Side-chain replacements in a minibinder against archaeal ribosomal protein eS6

A proline sits in a target loop bordering a stretch of strands rich in lysine and arginine. This is the binding site on eS6, a protein of the archaeal small ribosomal subunit, and a 79-residue helical minibinder is modelled against it. All structures and effects on binding described here are computed, not measured.

Target sequence: MEIKLVISDPSSGKAHQFELKDEKARIFLGKKIGDTVDLTPIGFPGYKVKITGGSDKDGFPMRKDVQGTGRRRILLSSGPGYRPREKGIRKRKTVRGNTISEEIVQVNVKVIESGEKSLEELRGG

Starting binder: SMEEYIERELRKIKRKIRSLRRRIKKTKDPEKKEEFEEGLLNIEEFYDEVKNGADNPLAYIEQIYFMISVLTRKIKEAQ

Every replacement is made in the binder. Each candidate is built on and compared with the template, the best design so far, which is initially the starting binder.

1. Q: Binder Tyr47, in helix 2, has no steady hold on the target. Does p.Tyr47Arg make a better binder? A: No, it is predicted to be no different, and the template stays. Arginine finds no partner either, which probably explains the indifference.

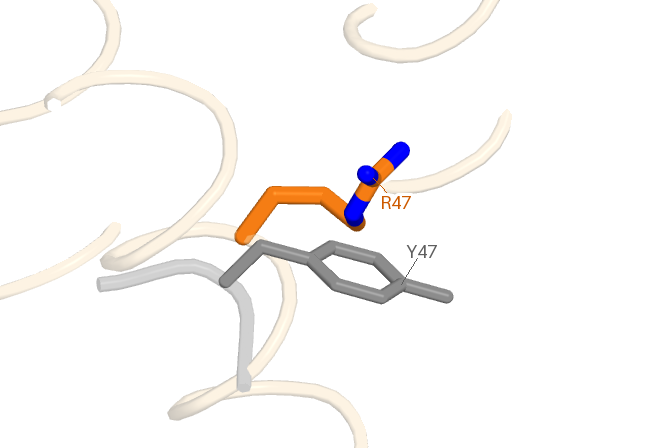
The site of p.Tyr47Arg, old side chain gray and new orange, with no target residue (blue in close-ups) near enough to draw. These views use one predicted model apiece and draw its polar contacts as dashes; some don't hold up in repeat predictions, and the text doesn't count them.

2. Q: Binder Gln63, in helix 3, hydrogen-bonds to target Asn108 and the backbone of target Gly54. Does binding survive p.Gln63Lys intact? A: No, predicted binding weakens greatly, and the binder cannot be placed with confidence. An amide both donates and accepts hydrogen bonds, so the longer, charged lysine, which only donates, may fit these strands poorly.

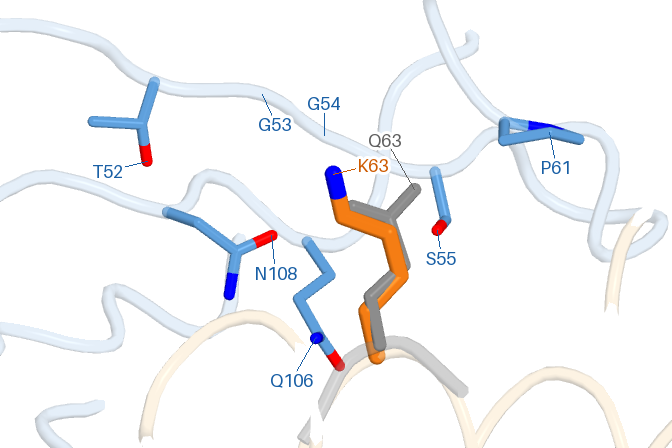
Replacement p.Gln63Lys beside target Gly54, Ser55 and Asn108.

3. Q: Binder Arg21, in helix 1, has no lasting contact, while Asn42, in helix 2, rests against target Pro61 and Lys93 and hydrogen-bonds to the target's Thr94 backbone. Do p.Arg21Tyr and p.Asn42Leu strengthen binding? A: No, predicted binding gets weaker. No reliable arrangement emerges. Leucine's side chain cannot form that hydrogen bond, a plausible cause, though this pair alone cannot assign blame.

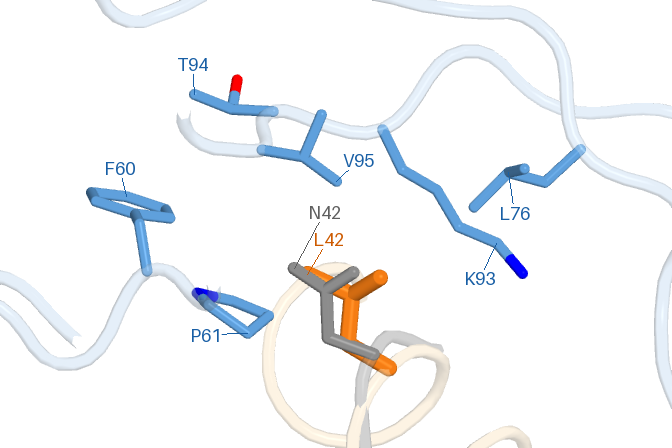
Replacement p.Asn42Leu near target Pro61, Lys93 and Thr94.

4. Q: Binder Met2, in helix 1, touches target Gly13, and binder Phe66, in helix 3, lies against target Ser55 and Gly59. How do p.Met2Asn and p.Phe66Asn change affinity? A: They probably lower it, by the prediction. The binder's placement becomes uncertain. Each replacement trades nonpolar bulk for a small amide, so lost packing could matter at either position.

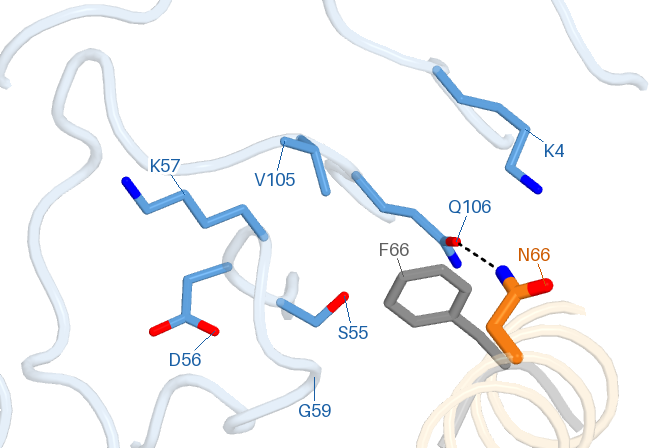
Replacement p.Phe66Asn near target Ser55, Gly59 and Val105.

5. Q: Binder Glu62, in helix 3, hydrogen-bonds to target Gln17. Verdict on p.Glu62Asp? A: Neutral, as computed, and not adopted. Aspartate keeps that bond, adds another to target Gln106 and forms a salt bridge with target Lys4, while binder Leu41 leaves target Lys91. New polar contacts need not bring a net gain.

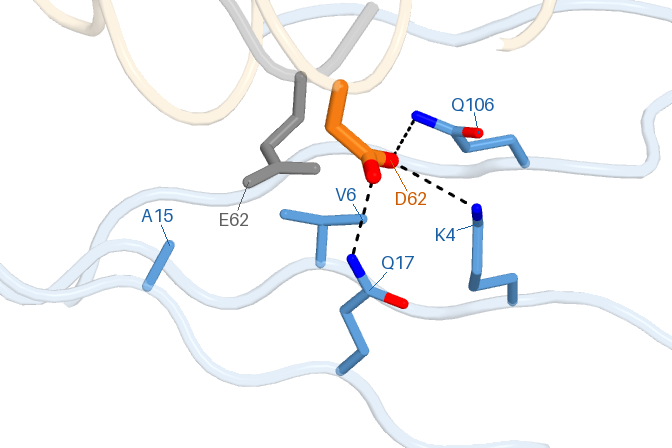
Replacement p.Glu62Asp with target Lys4, Gln17 and Gln106.

6. Q: The ring of binder Phe66 covers target Ser55 and Gly59. Does p.Phe66His make a better binder? A: No, a worse one is predicted, with no dependable binding geometry. Histidine is aromatic but smaller and more polar, suggesting that a ring alone is not enough.

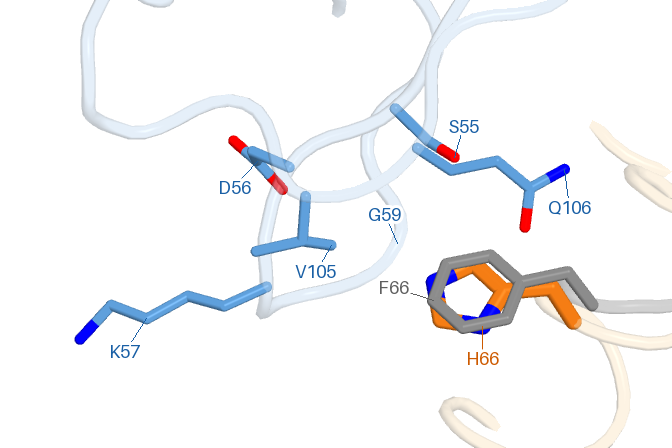
Replacement p.Phe66His beside target Ser55, Lys57 and Gly59.

7. Q: Binder Glu45, in helix 2, forms salt bridges with target Arg63 and Lys93. Does binding survive p.Glu45Ile intact? A: No, it is predicted to weaken. The complex is too uncertain to read, but isoleucine presumably leaves those positive charges without their partner.

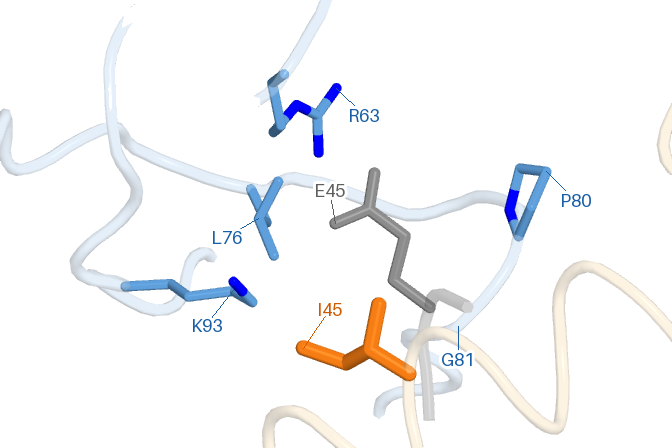
Replacement p.Glu45Ile near target Arg63 and Lys93.

8. Q: Binder Glu38, in helix 2, pairs with the target's Arg73, leans on its Arg92 and Lys93 and hydrogen-bonds to its Thr94; binder Gln63 bonds to target Gly54 and Asn108. Do p.Glu38Tyr and p.Gln63Thr strengthen binding? A: No, modelled binding gets far weaker, and no trustworthy placement remains. Tyrosine removes a charge and threonine may be too short for glutamine's bonds; either or both could be responsible.

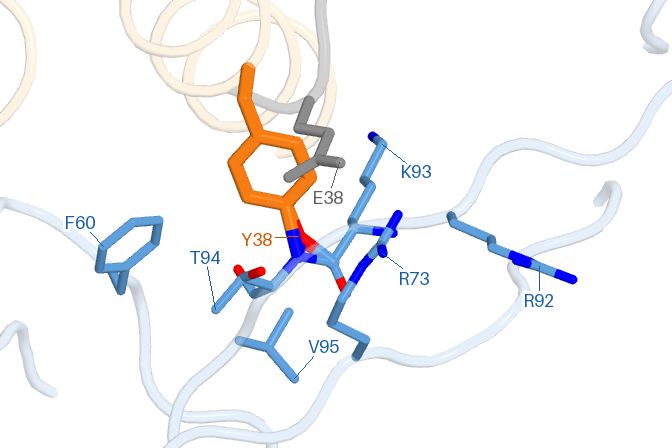
Replacement p.Glu38Tyr among target Arg73, Arg92, Lys93 and Thr94.

9. Q: Binder Asn56, in a loop, hydrogen-bonds to target Ser8 and Thr52 and nestles against target Thr52 and Lys110. How does p.Asn56Val change affinity? A: Predicted affinity is about unchanged, so the template stays. Valine keeps the packing without the hydrogen bonds, while binder Gln63 gains a bond to target Ser55, which may compensate.

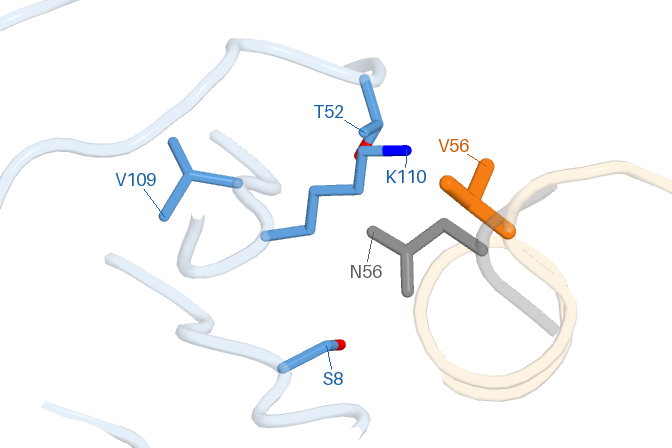
Replacement p.Asn56Val with target Ser8, Thr52 and Lys110.

10. Q: Binder Arg21 has no steady partner on the target. Verdict on p.Arg21Tyr alone? A: Neutral in the prediction, and not kept. Tyrosine is equally unengaged, which points to p.Asn42Leu as the likely cause of the loss in candidate 3.

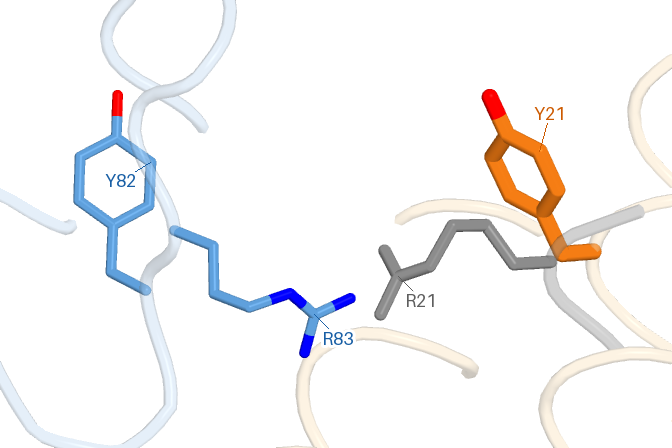
Replacement p.Arg21Tyr with target Tyr82 and Arg83.

11. Q: Binder Met2 touches target Gly13, while binder Glu35, in helix 2, makes no stable contact. Do p.Met2Glu and p.Glu35Lys make a better binder? A: No, computed binding is much the same, and neither is retained. Binder Glu2 only grazes target Gly13, the new lysine stays free, and binder Asn42 slips off target Lys93. Methionine seems dispensable, casting suspicion on p.Phe66Asn in candidate 4.

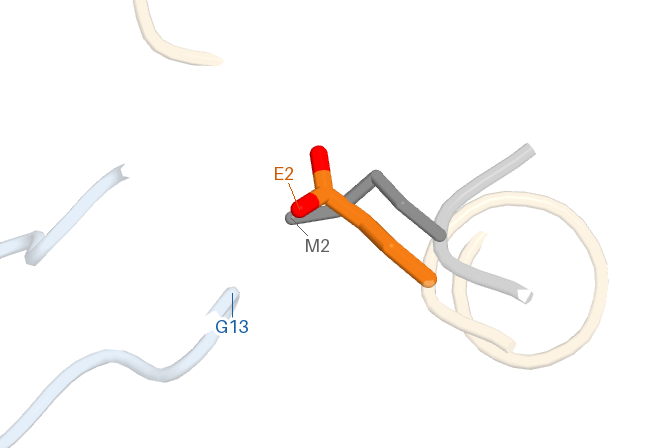
Replacement p.Met2Glu beside target Gly13.

12. Q: In helix 2, binder Glu34 forms a salt bridge with target Arg73, and binder Asp48 has no regular partner. Does binding survive p.Glu34Asp and p.Asp48Val intact? A: Yes, intact as modelled, and the template stays. Neither new residue engages the target, and binder Asn42 loses its packing against target Lys93. The bridge appears expendable, perhaps because binder Glu38 also pairs with that arginine.

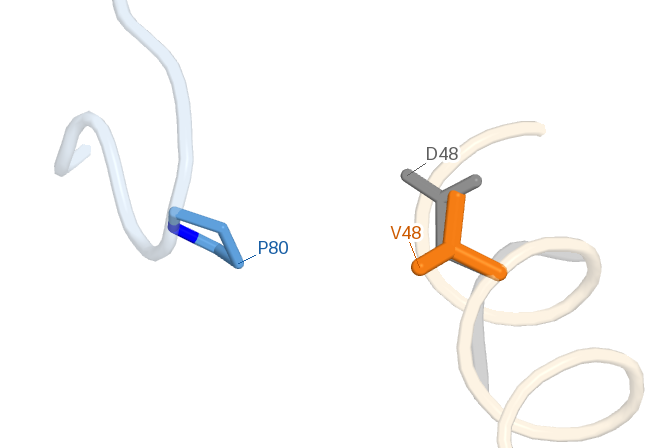
Replacement p.Asp48Val with target Pro80.

13. Q: Binder Tyr60 and Lys76, in helix 3, both lack steady target contacts. Do p.Tyr60Gln and p.Lys76Asp strengthen binding? A: Yes, predicted binding strengthens greatly, and this candidate becomes the template. Neither new residue holds the target; elsewhere, binder Ala59 gains packing against target Val6 and binder Glu38 loses its hydrogen bond to target Thr94. These contacts do not explain so large a gain. A more negative binder may suit this basic site, but neither replacement can be credited alone.

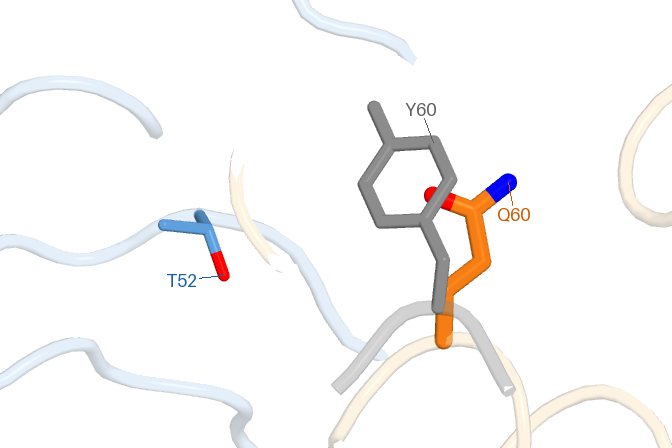
Replacement p.Tyr60Gln with target Thr52.

14. Q: Binder Asp55, in the loop, forms salt bridges with target Lys50 and Lys110, and its backbone hydrogen-bonds to the latter. How does p.Asp55Ser change affinity? A: It is expected to lower it. Serine keeps only the backbone bond, so the negative charge is probably what is missed.

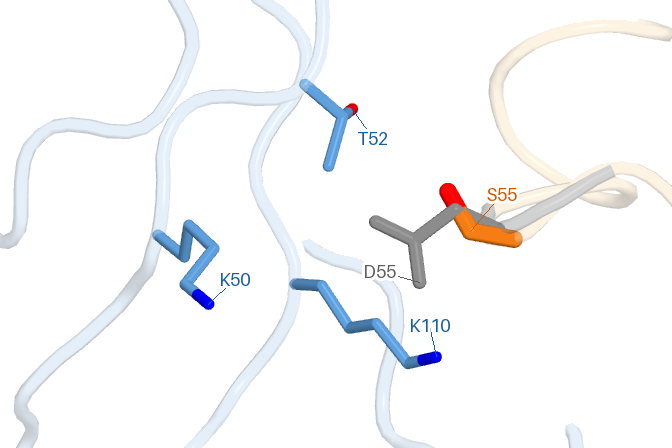
Replacement p.Asp55Ser near target Lys50, Thr52 and Lys110.

15. Q: Binder Leu58, in helix 3, sits against target Lys14 and Ala15. Verdict on p.Leu58Tyr? A: Detrimental, as predicted. Tyrosine meets target Gly13 instead, suggesting that its larger, flat ring cannot settle where leucine does.

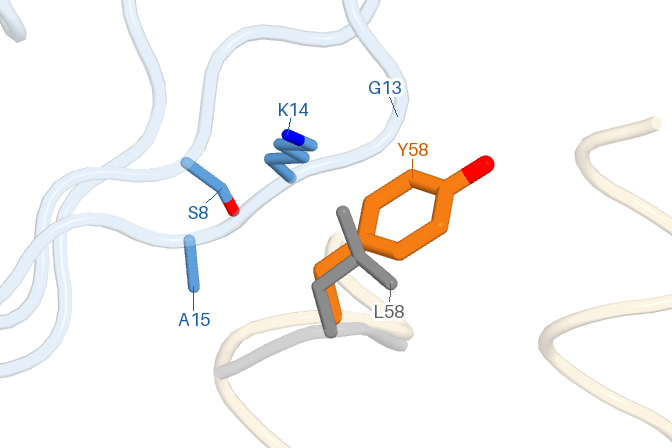
Replacement p.Leu58Tyr beside target Gly13, Lys14 and Ala15.

16. Q: In the present template, binder Phe66 lies against target Ser55, Lys57, Gly59 and Val105. Does p.Phe66Asn alone make a better binder? A: No, a far worse one is predicted. Asparagine merely brushes target Gln106. Binder Leu58 and Met67 lose packing against target Ala15 and Gly59 respectively, and binder Gln63 trades packing for a hydrogen bond at target Ser55. Together with the histidine result, this suggests that a large nonpolar ring seats helix 3.

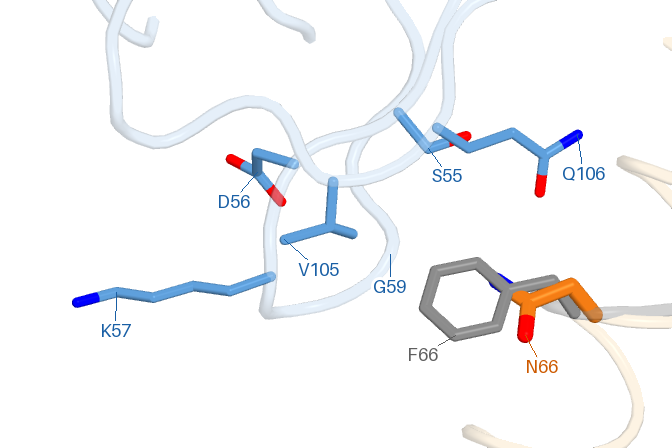
Replacement p.Phe66Asn among target Ser55, Lys57, Gly59, Val105 and Gln106.

17. Q: Binder Phe46, in helix 2, rests on target Pro61, the loop proline. Does binding survive p.Phe46Glu intact? A: Yes, and predicted binding improves, making this the template. Glutamate still rests on the proline; binder Gln63 gains packing against target Gly54, while binder Phe66 leaves target Gly59. Glutamate's methylene groups may supply enough contact while its charge suits the basic surroundings, although it forms no salt bridge itself.

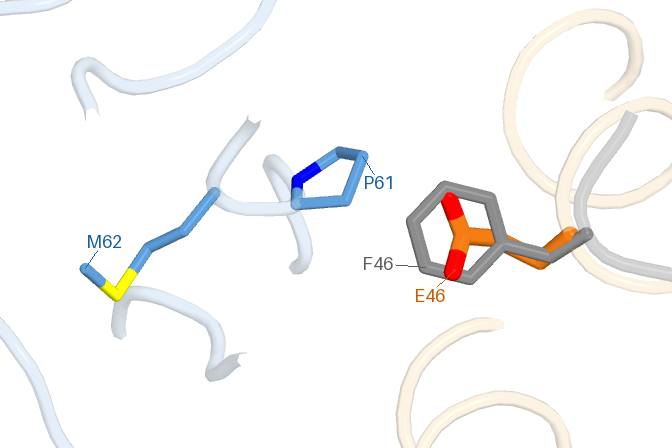
Replacement p.Phe46Glu beside target Pro61 and Met62.

18. Q: Binder Glu62 hydrogen-bonds to target Gln17; binder Gln63 lies against the target's Gly54 and Ser55 and bonds to its Gly54 backbone and Asn108. Do p.Glu62Ala and p.Gln63Arg strengthen binding? A: No, computed binding gets weaker. Alanine touches target Val6 instead. Arginine keeps the packing and the bond to target Asn108, and its backbone bonds to target Gln106, but the bond to target Gly54 disappears. Binder Ala59 and Lys74 gain hydrogen bonds to target Asn108 and Asp58 respectively. Losing glutamine's backbone partner could explain this and the earlier results at position 63, though the alanine may contribute.

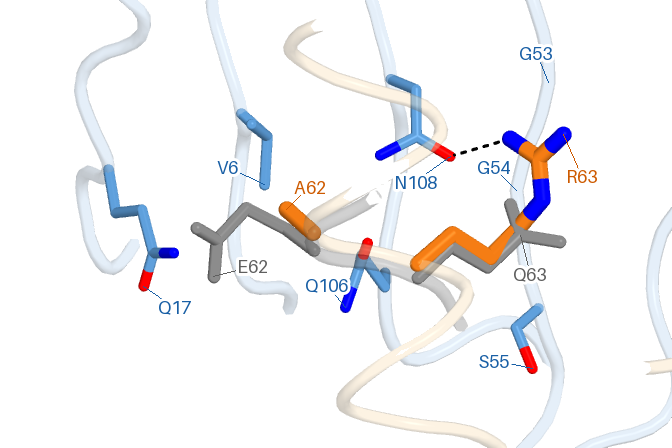
Replacements p.Gln63Arg and p.Glu62Ala with target Val6, Gln17, Gly54 and Asn108.

The best design is candidate 17, which carries p.Phe46Glu, p.Tyr60Gln and p.Lys76Asp and is predicted to bind far better than the starting binder, with a confidently modelled interface.

Final binder: SMEEYIERELRKIKRKIRSLRRRIKKTKDPEKKEEFEEGLLNIEEEYDEVKNGADNPLAQIEQIYFMISVLTRKIDEAQ

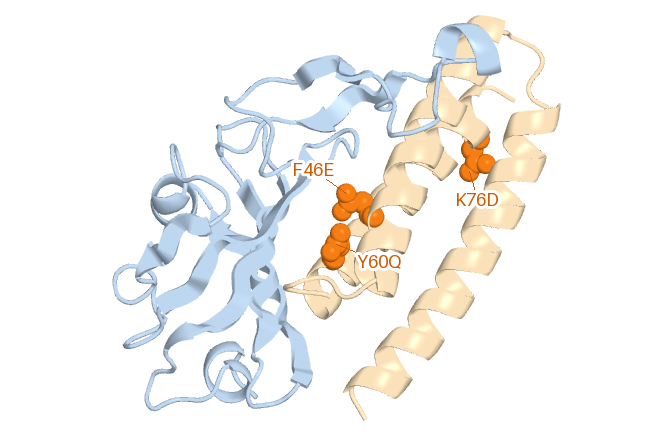
The final complex, target pale blue and binder pale orange, with side chains that differ from the start as orange spheres.

What does this target want? On binder helix 3, the predictions favor glutamine at 63 to bond with target Gly54 and Asn108, phenylalanine at 66 against target Ser55, Lys57 and Val105, and leucine rather than tyrosine at 58. On helix 2, they appear to favor asparagine at 42 for the target's Thr94 backbone.

They also favor acidic side chains facing the target's bases: binder Glu45 for target Arg63 and Lys93, and binder Asp55 for target Lys50 and Lys110. Binder Glu38 and Glu49 form further salt bridges, whose separate value is untested. Glutamate is preferred to phenylalanine at binder position 46, and binder Gln60 and Asp76 are favored as a pair despite lacking steady contacts. Binder positions 2, 21, 34, 35, 47, 48 and 56 tolerate at least one replacement, and 62 accepts aspartate. The predictions argue against removing the charge at 45 or 55, putting leucine at 42, placing a smaller polar residue at 66, or putting a long, positive side chain at 63.